Interviewer: The site features an isoleucine on a helix otherwise rich in glutamates and lysines. It belongs to a YlxR domain-containing protein from the Terrabacteria group, possibly just one domain of it.

The target reads: MKKVPLRMCVVTRNREEKRNLLRIVKTPTGEIQVDTTGKLNGKGAYITKSKEVLEIAKKNKALDRALELEIPESIYEEIEKYI

The starting binder, a nanobody, reads: QVQLVESGGGLVQAGGSLRLSCAASGNISSIFLVGWYRQTPGSQRELVATIYRTESNPAGNTNYVDSVKGRFTISGDNAKNTVYLQMSSLKPEDTAVYYCNLIMIDSSTGEAVDYWGQGTQVTVSS

Backbone model:
Amino acid sequence: MKKVPLRMCVVTRNREEKRNLLRIVKTPTGEIQVDTTGKLNGKGAYITKSKEVLEIAKKNKALDRALELEIPESIYEEIEKYI
Amino acid sequence: QVQLVESGGGLVQAGGSLRLSCAASGNISSIFLVGWYRQTPGSQRELVATIYRTESNPAGNTNYVDSVKGRFTISGDNAKNTVYLQMSSLKPEDTAVYYCNLIMIDSSTGEAVDYWGQGTQVTVSS
């Protein structure tokens, strides 16, 4: 039964079940964090939990555009831990 | 190496239709994202439509920006290594250079590789 909320992956633009996505947040102080709780304050963007999608994100800068700042390499490395 | 060639642009009256093609030469992986972008002078390239193909979904998932939904259709022909953008109900504000972007996953390294075409002009007169 599909009762899980859908969100759009900023890289592929597919709408997917939220459990298949990882939220990346720009906090009010301007820091980028990976948000596994869904409760961090700030501007959020979702990305599919997929190695292929993550590699595409590095090339097309979809997260940078969505969060309106340059995404540090350390954030991409942190995302890999959840894939 | 992959090279992309866009074609199908031209001059068309408002309300008309055009079909753009993006033909890829070389070896194309089974996992790729193709995007059509457009650009007017002095502006950044703007996304128009995407198709994302995976091994589990070889037909691909398509998406569009709101300004073209219902008027444009992106599709692929894997046998010809070609992606199309069917544009209908064209408006003067659709006037731009249209670019095809391919990002594919290199099967040997797992890394994404990115290619752009040279662009094709679309001009819509009122």

Numbering runs sequentially along each chain, with no antibody scheme. How do the two meet?

Designer: Every structure and binding effect here comes from computation, not measurement. That isoleucine is the target's Ile56, and the binder's Leu33 in CDR1, Tyr52 in CDR2 and Ile103 in CDR3 all rest against it. The binder's Ile31 and Ile105 touch target Glu52, while its Ala112 lies against target Glu55 and Lys59. Framework residues Asn61 and Asn63 meet a target strand at Arg13 and Asn14. Each round alters the best design so far, the incumbent, and is judged against it.

Interviewer: Does the CDR3 swap D114W enhance binding to the target?

Designer: No, it greatly reduces predicted binding. The binder's Asp114 only grazes target Lys59, yet with tryptophan there is no reliable model of the complex. Losing a negative charge near that lysine may matter, or the bulky ring may disturb the loop.

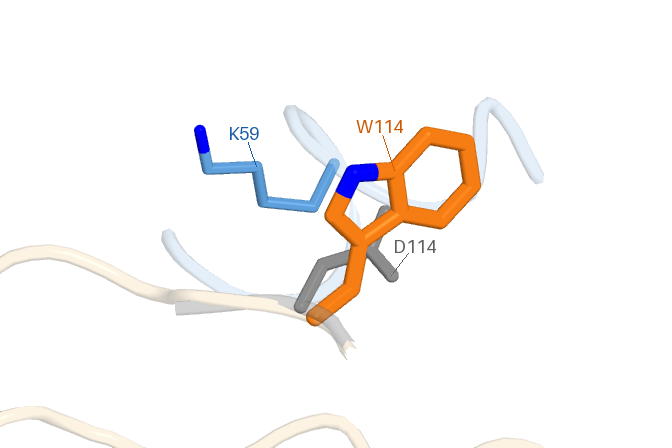
D114W near target Lys59, with the old side chain in gray, the new one in orange and target residues in blue. Throughout, dashed lines are the polar contacts of just the one model drawn; the description keeps to bonds found in a majority of the models.

Interviewer: True or false: with I103N, the binder no longer binds as well as the incumbent.

Designer: True, it is predicted to bind far less well. The binder's Ile103 nestles against target Ile56, Lys59 and Asn60, whereas the asparagine variant finds no convincing placement. A polar amide is probably a poor partner for an isoleucine and a lysine's hydrocarbon stem.

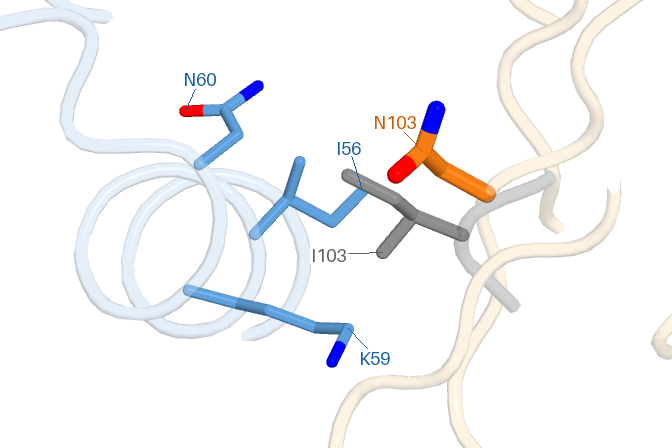
I103N with target Ile56, Lys59 and Asn60.

Interviewer: Is the effect of I105L on affinity positive, negative or null?

Designer: Strongly negative, in the prediction. Both isomers lie against target Glu52, so the contacts don't explain the drop. The starting design remains the incumbent.

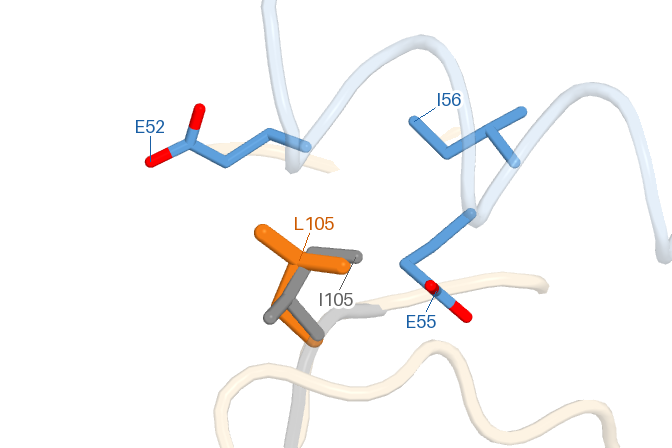
I105L with target Glu52, Glu55 and Ile56.

Interviewer: Does I105F, at the same position, enhance binding?

Designer: Yes, it enhances predicted binding, and the swap is kept. Where isoleucine meets only target Glu52, phenylalanine covers Lys51, Glu52 and Glu55, although the binder's Ala112 loses touch with target Lys59. These charged residues have nonpolar carbons below their tips, and a broad ring can plausibly lie across them.

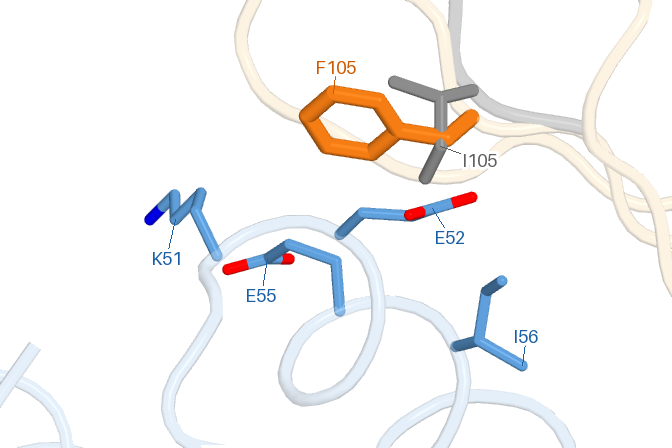
I105F with target Lys51, Glu52, Glu55 and Ile56.

Interviewer: True or false: Y52F in CDR2 leaves the binder weaker than the incumbent.

Designer: False, it is expected to bind about as well. The binder's Tyr52 now sits against target Val11, Thr12 and Ile56. With phenylalanine the binder shifts, and the ring meets Thr12 and Val53. The hydroxyl seems dispensable, but nothing is gained, so tyrosine stays.

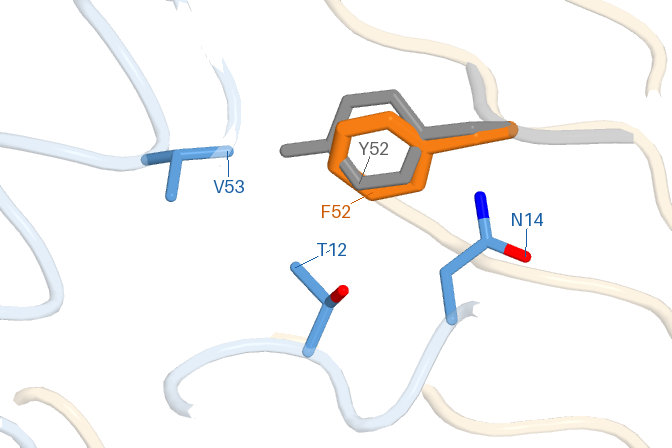
Y52F with target Thr12, Asn14 and Val53, the old binder laid onto the new pose.

Interviewer: Is the joint effect of Y52N and G110A positive, negative or null?

Designer: Negative, by a wide predicted margin, and no trustworthy pose emerges. Asparagine removes the ring from target Val11, Thr12 and Ile56. Alanine restricts the CDR3 backbone where glycine skims target Lys51 and Glu55. Either could be responsible.

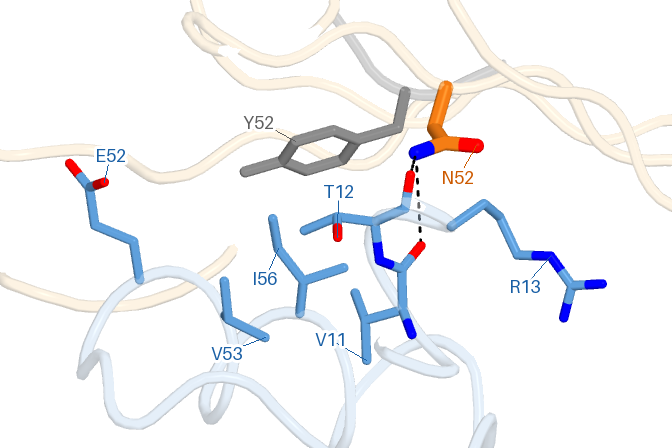
Y52N with target Val11, Thr12, Arg13, Glu52, Val53 and Ile56.

Interviewer: Does pairing L33F with F105K enhance binding?

Designer: No, computed binding falls sharply, and the binder's position becomes uncertain. Its Leu33 fits against target Ile56 and Asn60, where a ring might be crowded. Lysine at 105, meanwhile, gives up the flat surface covering target Lys51, Glu52 and Glu55. The two effects can't be separated.

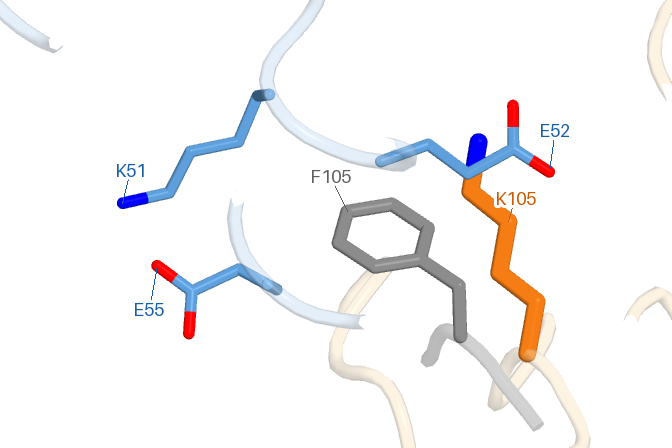
F105K with target Lys51, Glu52 and Glu55, the variant laid onto the earlier design's pose.

Interviewer: True or false: with G110R and E111K, the binder falls behind the incumbent.

Designer: False, it is predicted to bind better, and both swaps carry forward. Glycine hardly reaches target Lys51 and Glu55, whereas Arg110 lies against Lys51, presumably using its long stem. Position 111 only brushes target Glu55 before and after, but lysine removes a like charge there. Either swap, or both, could supply the gain.

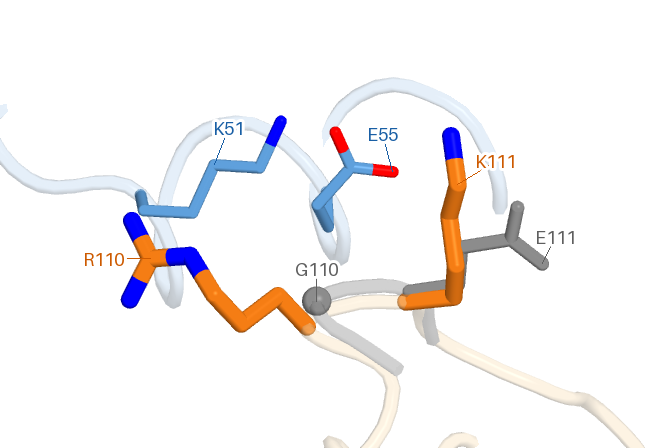
G110R and E111K with target Lys51 and Glu55.

Interviewer: Positive, negative or null for I103L?

Designer: Negative, with a large predicted loss. Leucine keeps the contacts with target Lys59 and Asn60 but loses Ile56. It is about as hydrophobic as isoleucine and branches one carbon farther out, which suggests that shape matters here.

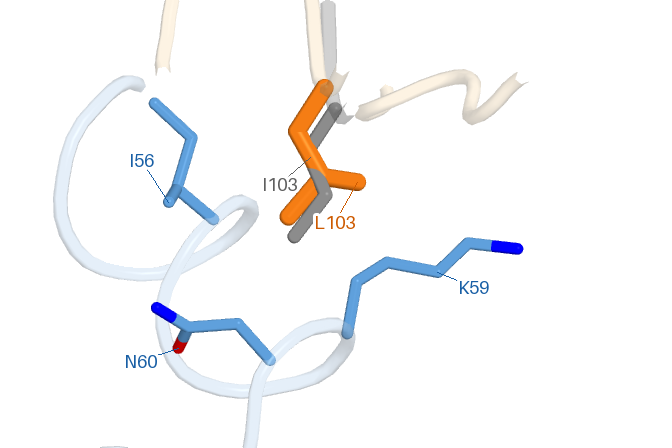
I103L with target Ile56, Lys59 and Asn60.

Interviewer: Does the Y52V variant bind more tightly?

Designer: No, its modelled binding is weaker. Valine holds on to target Thr12 but loses Val11 and Ile56. The binder's Thr54 picks up Thr12, and its Asn61 meets target Arg13 and hydrogen-bonds to that residue's backbone. Those additions apparently don't replace the reach of a ring.

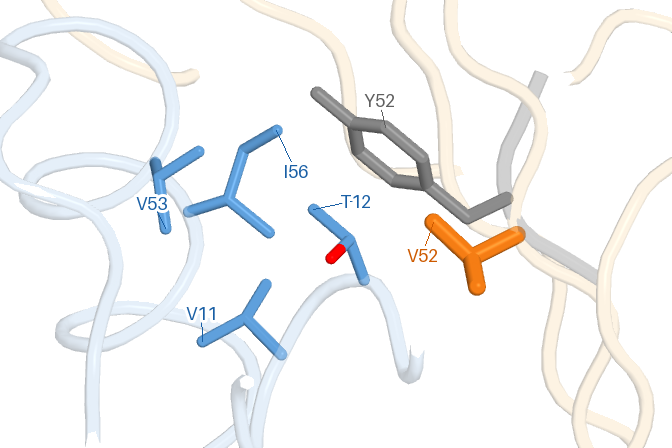
Y52V with target Val11, Thr12, Val53 and Ile56.

Interviewer: True or false: A112N weakens binding.

Designer: True, and severely, according to the prediction. The binder's Ala112 tucks against target Glu55, while the asparagine variant has no dependable pose. There may be little room between CDR3 and the helix for a larger, polar group.

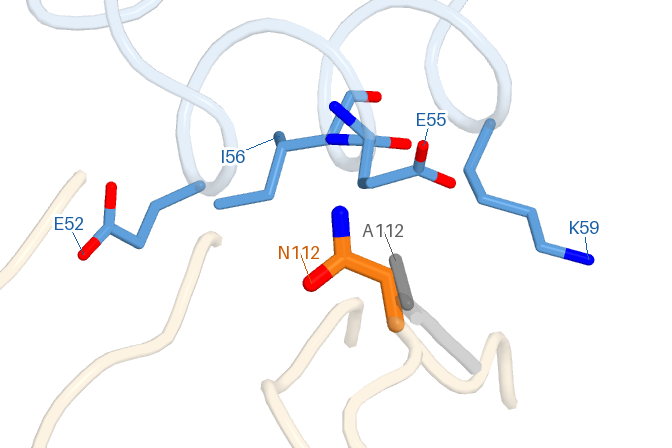
A112N with target Glu52, Glu55, Ile56 and Lys59, the variant laid onto the earlier design's pose.

Interviewer: Is the effect of D114N positive, negative or null?

Designer: Heavily negative, as computed, and the complex can't be modelled with confidence. Asparagine is nearly aspartate's size, so bulk can't explain both this and the tryptophan result. Both remove the charge, which may attract target Lys59 or support the binder's own loop. The faint contact doesn't settle which.

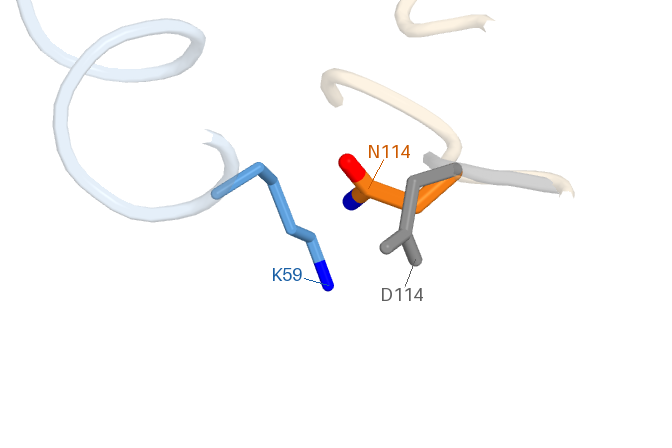
D114N near target Lys59, the variant laid onto the earlier design's pose.

Interviewer: Does F105V improve on the incumbent?

Designer: No, it reduces expected binding a great deal. Valine touches target Glu52 and Ile56 but leaves Lys51 and Glu55. The binder's Arg110 abandons target Lys51 for a salt bridge with Glu52, and its Ala112 regains target Lys59. Even a new salt bridge seems unable to make up for the ring's coverage.

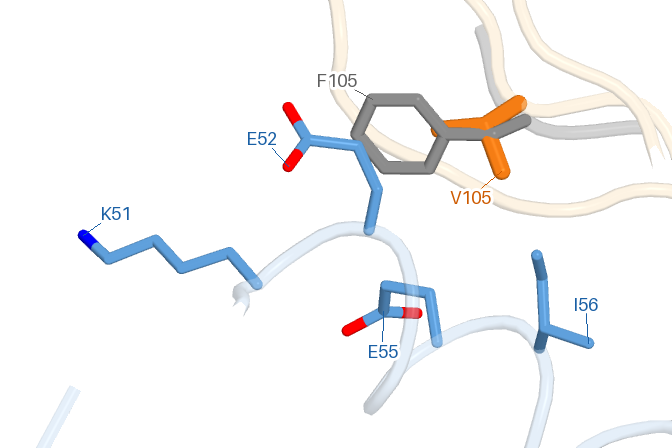
F105V with target Lys51, Glu52, Glu55 and Ile56.

Interviewer: True or false: with F105L and A112P, the binder no longer matches the incumbent.

Designer: True, it is predicted to bind much less well, with no credible arrangement on the target. The ring over target Lys51, Glu52 and Glu55 is gone, and proline constrains the backbone where alanine meets Glu55. Leucine at 105 fares badly alone in an earlier round, so proline's share is unknown.

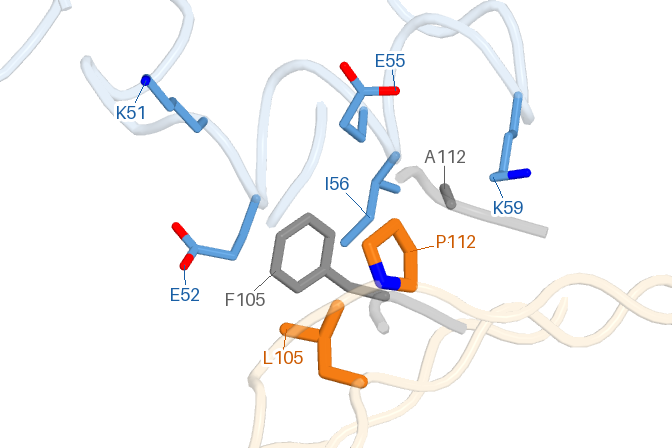
F105L and A112P with target Lys51, Glu52, Glu55, Ile56 and Lys59.

Interviewer: What about I31P in CDR1: positive, negative or null?

Designer: Positive in the prediction, and this becomes the incumbent. The binder's Ile31 by now barely reaches target Glu52 and Ile56, whereas proline settles against Glu52. Its compact ring may fit more snugly or steady the loop. The gain comes even though the binder's Tyr52 loses target Ile56.

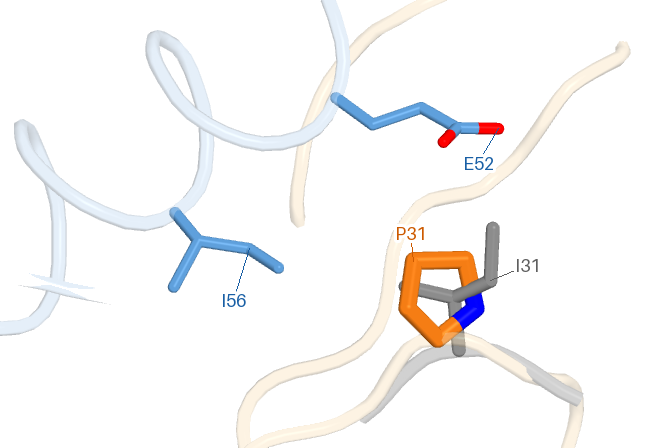
I31P with target Glu52 and Ile56.

Interviewer: Does I103F enhance binding?

Designer: No, it sharply reduces predicted binding. Phenylalanine still meets target Ile56, Lys59 and Asn60, and the binder's Asn61 gains contact with target Asn14. But the binder's Leu33, Tyr52 and Arg110 lose target Asn60, Val11 and Lys51, respectively. The larger ring may prop the surfaces apart.

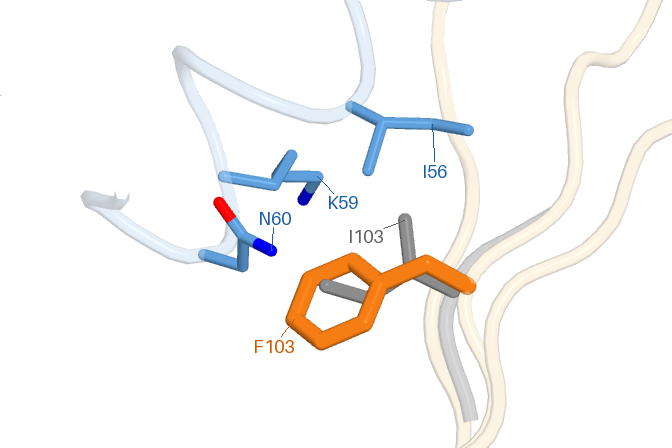
I103F with target Ile56, Lys59 and Asn60.

Interviewer: True or false: I103T with R110L binds less well than the incumbent.

Designer: True, far less well in the model. Threonine only grazes target Lys59, losing Ile56 and Asn60. Leucine at 110 gives up target Lys51 and finds no lasting partner, and the binder shifts. The loss fits the other results at 103, though this round can't apportion it.

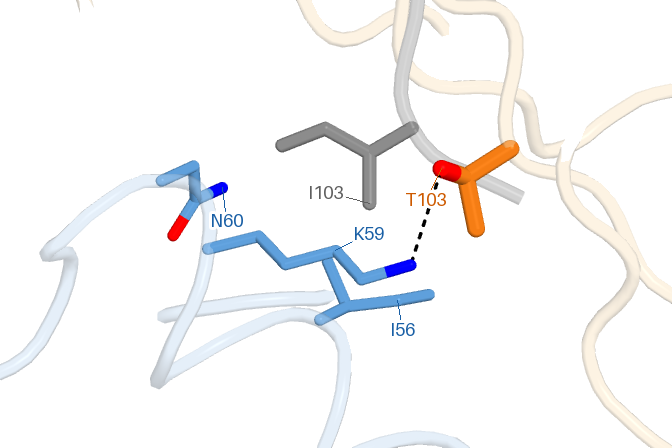
I103T with target Ile56, Lys59 and Asn60.

Interviewer: Is the effect of P31Y with R110M positive, negative or null?

Designer: Negative, and the predicted drop is large. Tyrosine still touches target Glu52 and methionine still touches target Lys51, while the binder's Ala112 loses a contact with target Ile56. That small change explains little. Losing proline's rigidity, arginine's charge or both might matter.

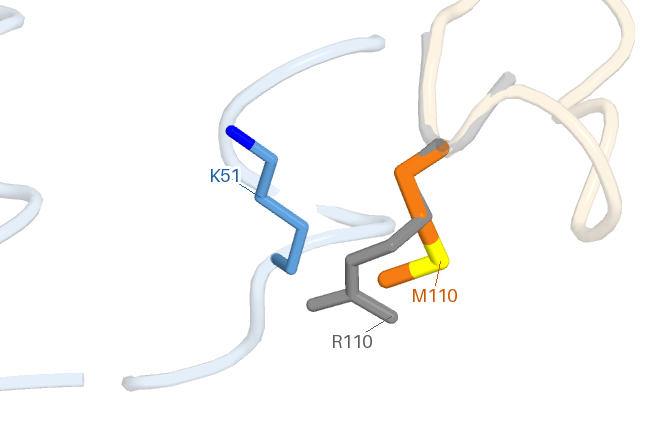
R110M with target Lys51.

Interviewer: Which design comes out best overall?

Designer: The one carrying I31P, I105F, G110R and E111K. It is predicted to bind far better than the start, with a confidently modelled interface.

Its sequence is: QVQLVESGGGLVQAGGSLRLSCAASGNISSPFLVGWYRQTPGSQRELVATIYRTESNPAGNTNYVDSVKGRFTISGDNAKNTVYLQMSSLKPEDTAVYYCNLIMFDSSTRKAVDYWGQGTQVTVSS

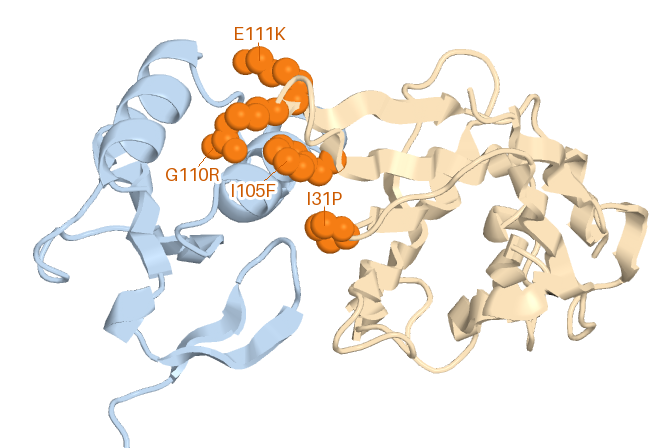
The whole final complex, with the target in pale blue, the binder in pale orange and side chains that differ from the start as orange spheres.

Interviewer: So what does this target want from a binder?

Designer: The predictions favor closely fitted nonpolar side chains along its helix. The binder's Ile103 sits against target Ile56, Lys59 and Asn60, with its Leu33 alongside. Position 105 prefers an aromatic ring spanning target Lys51, Glu52 and Glu55. Small Ala112 suits the space by target Glu55 and Ile56, and Pro31 suits target Glu52. Binder position 52 favors a ring, tyrosine or phenylalanine, near target Thr12.

The framework contributes too, though no swap probes it: Asn61 hydrogen-bonds to target Asn14 and the Thr12 backbone, Asn63 rests on target Arg13, and Leu47 on target Arg65. Arg110 and Lys111 are favored as a pair, although Lys111 ends up near the like charges of target Lys51 and Lys58, so more positive charge isn't necessarily better.

The predictions argue against changing the shape or polarity of Ile103, putting an aliphatic side chain at 105, shrinking the ring at 52, placing a larger polar residue at 112, or removing the charge of Asp114, however slight its contact looks.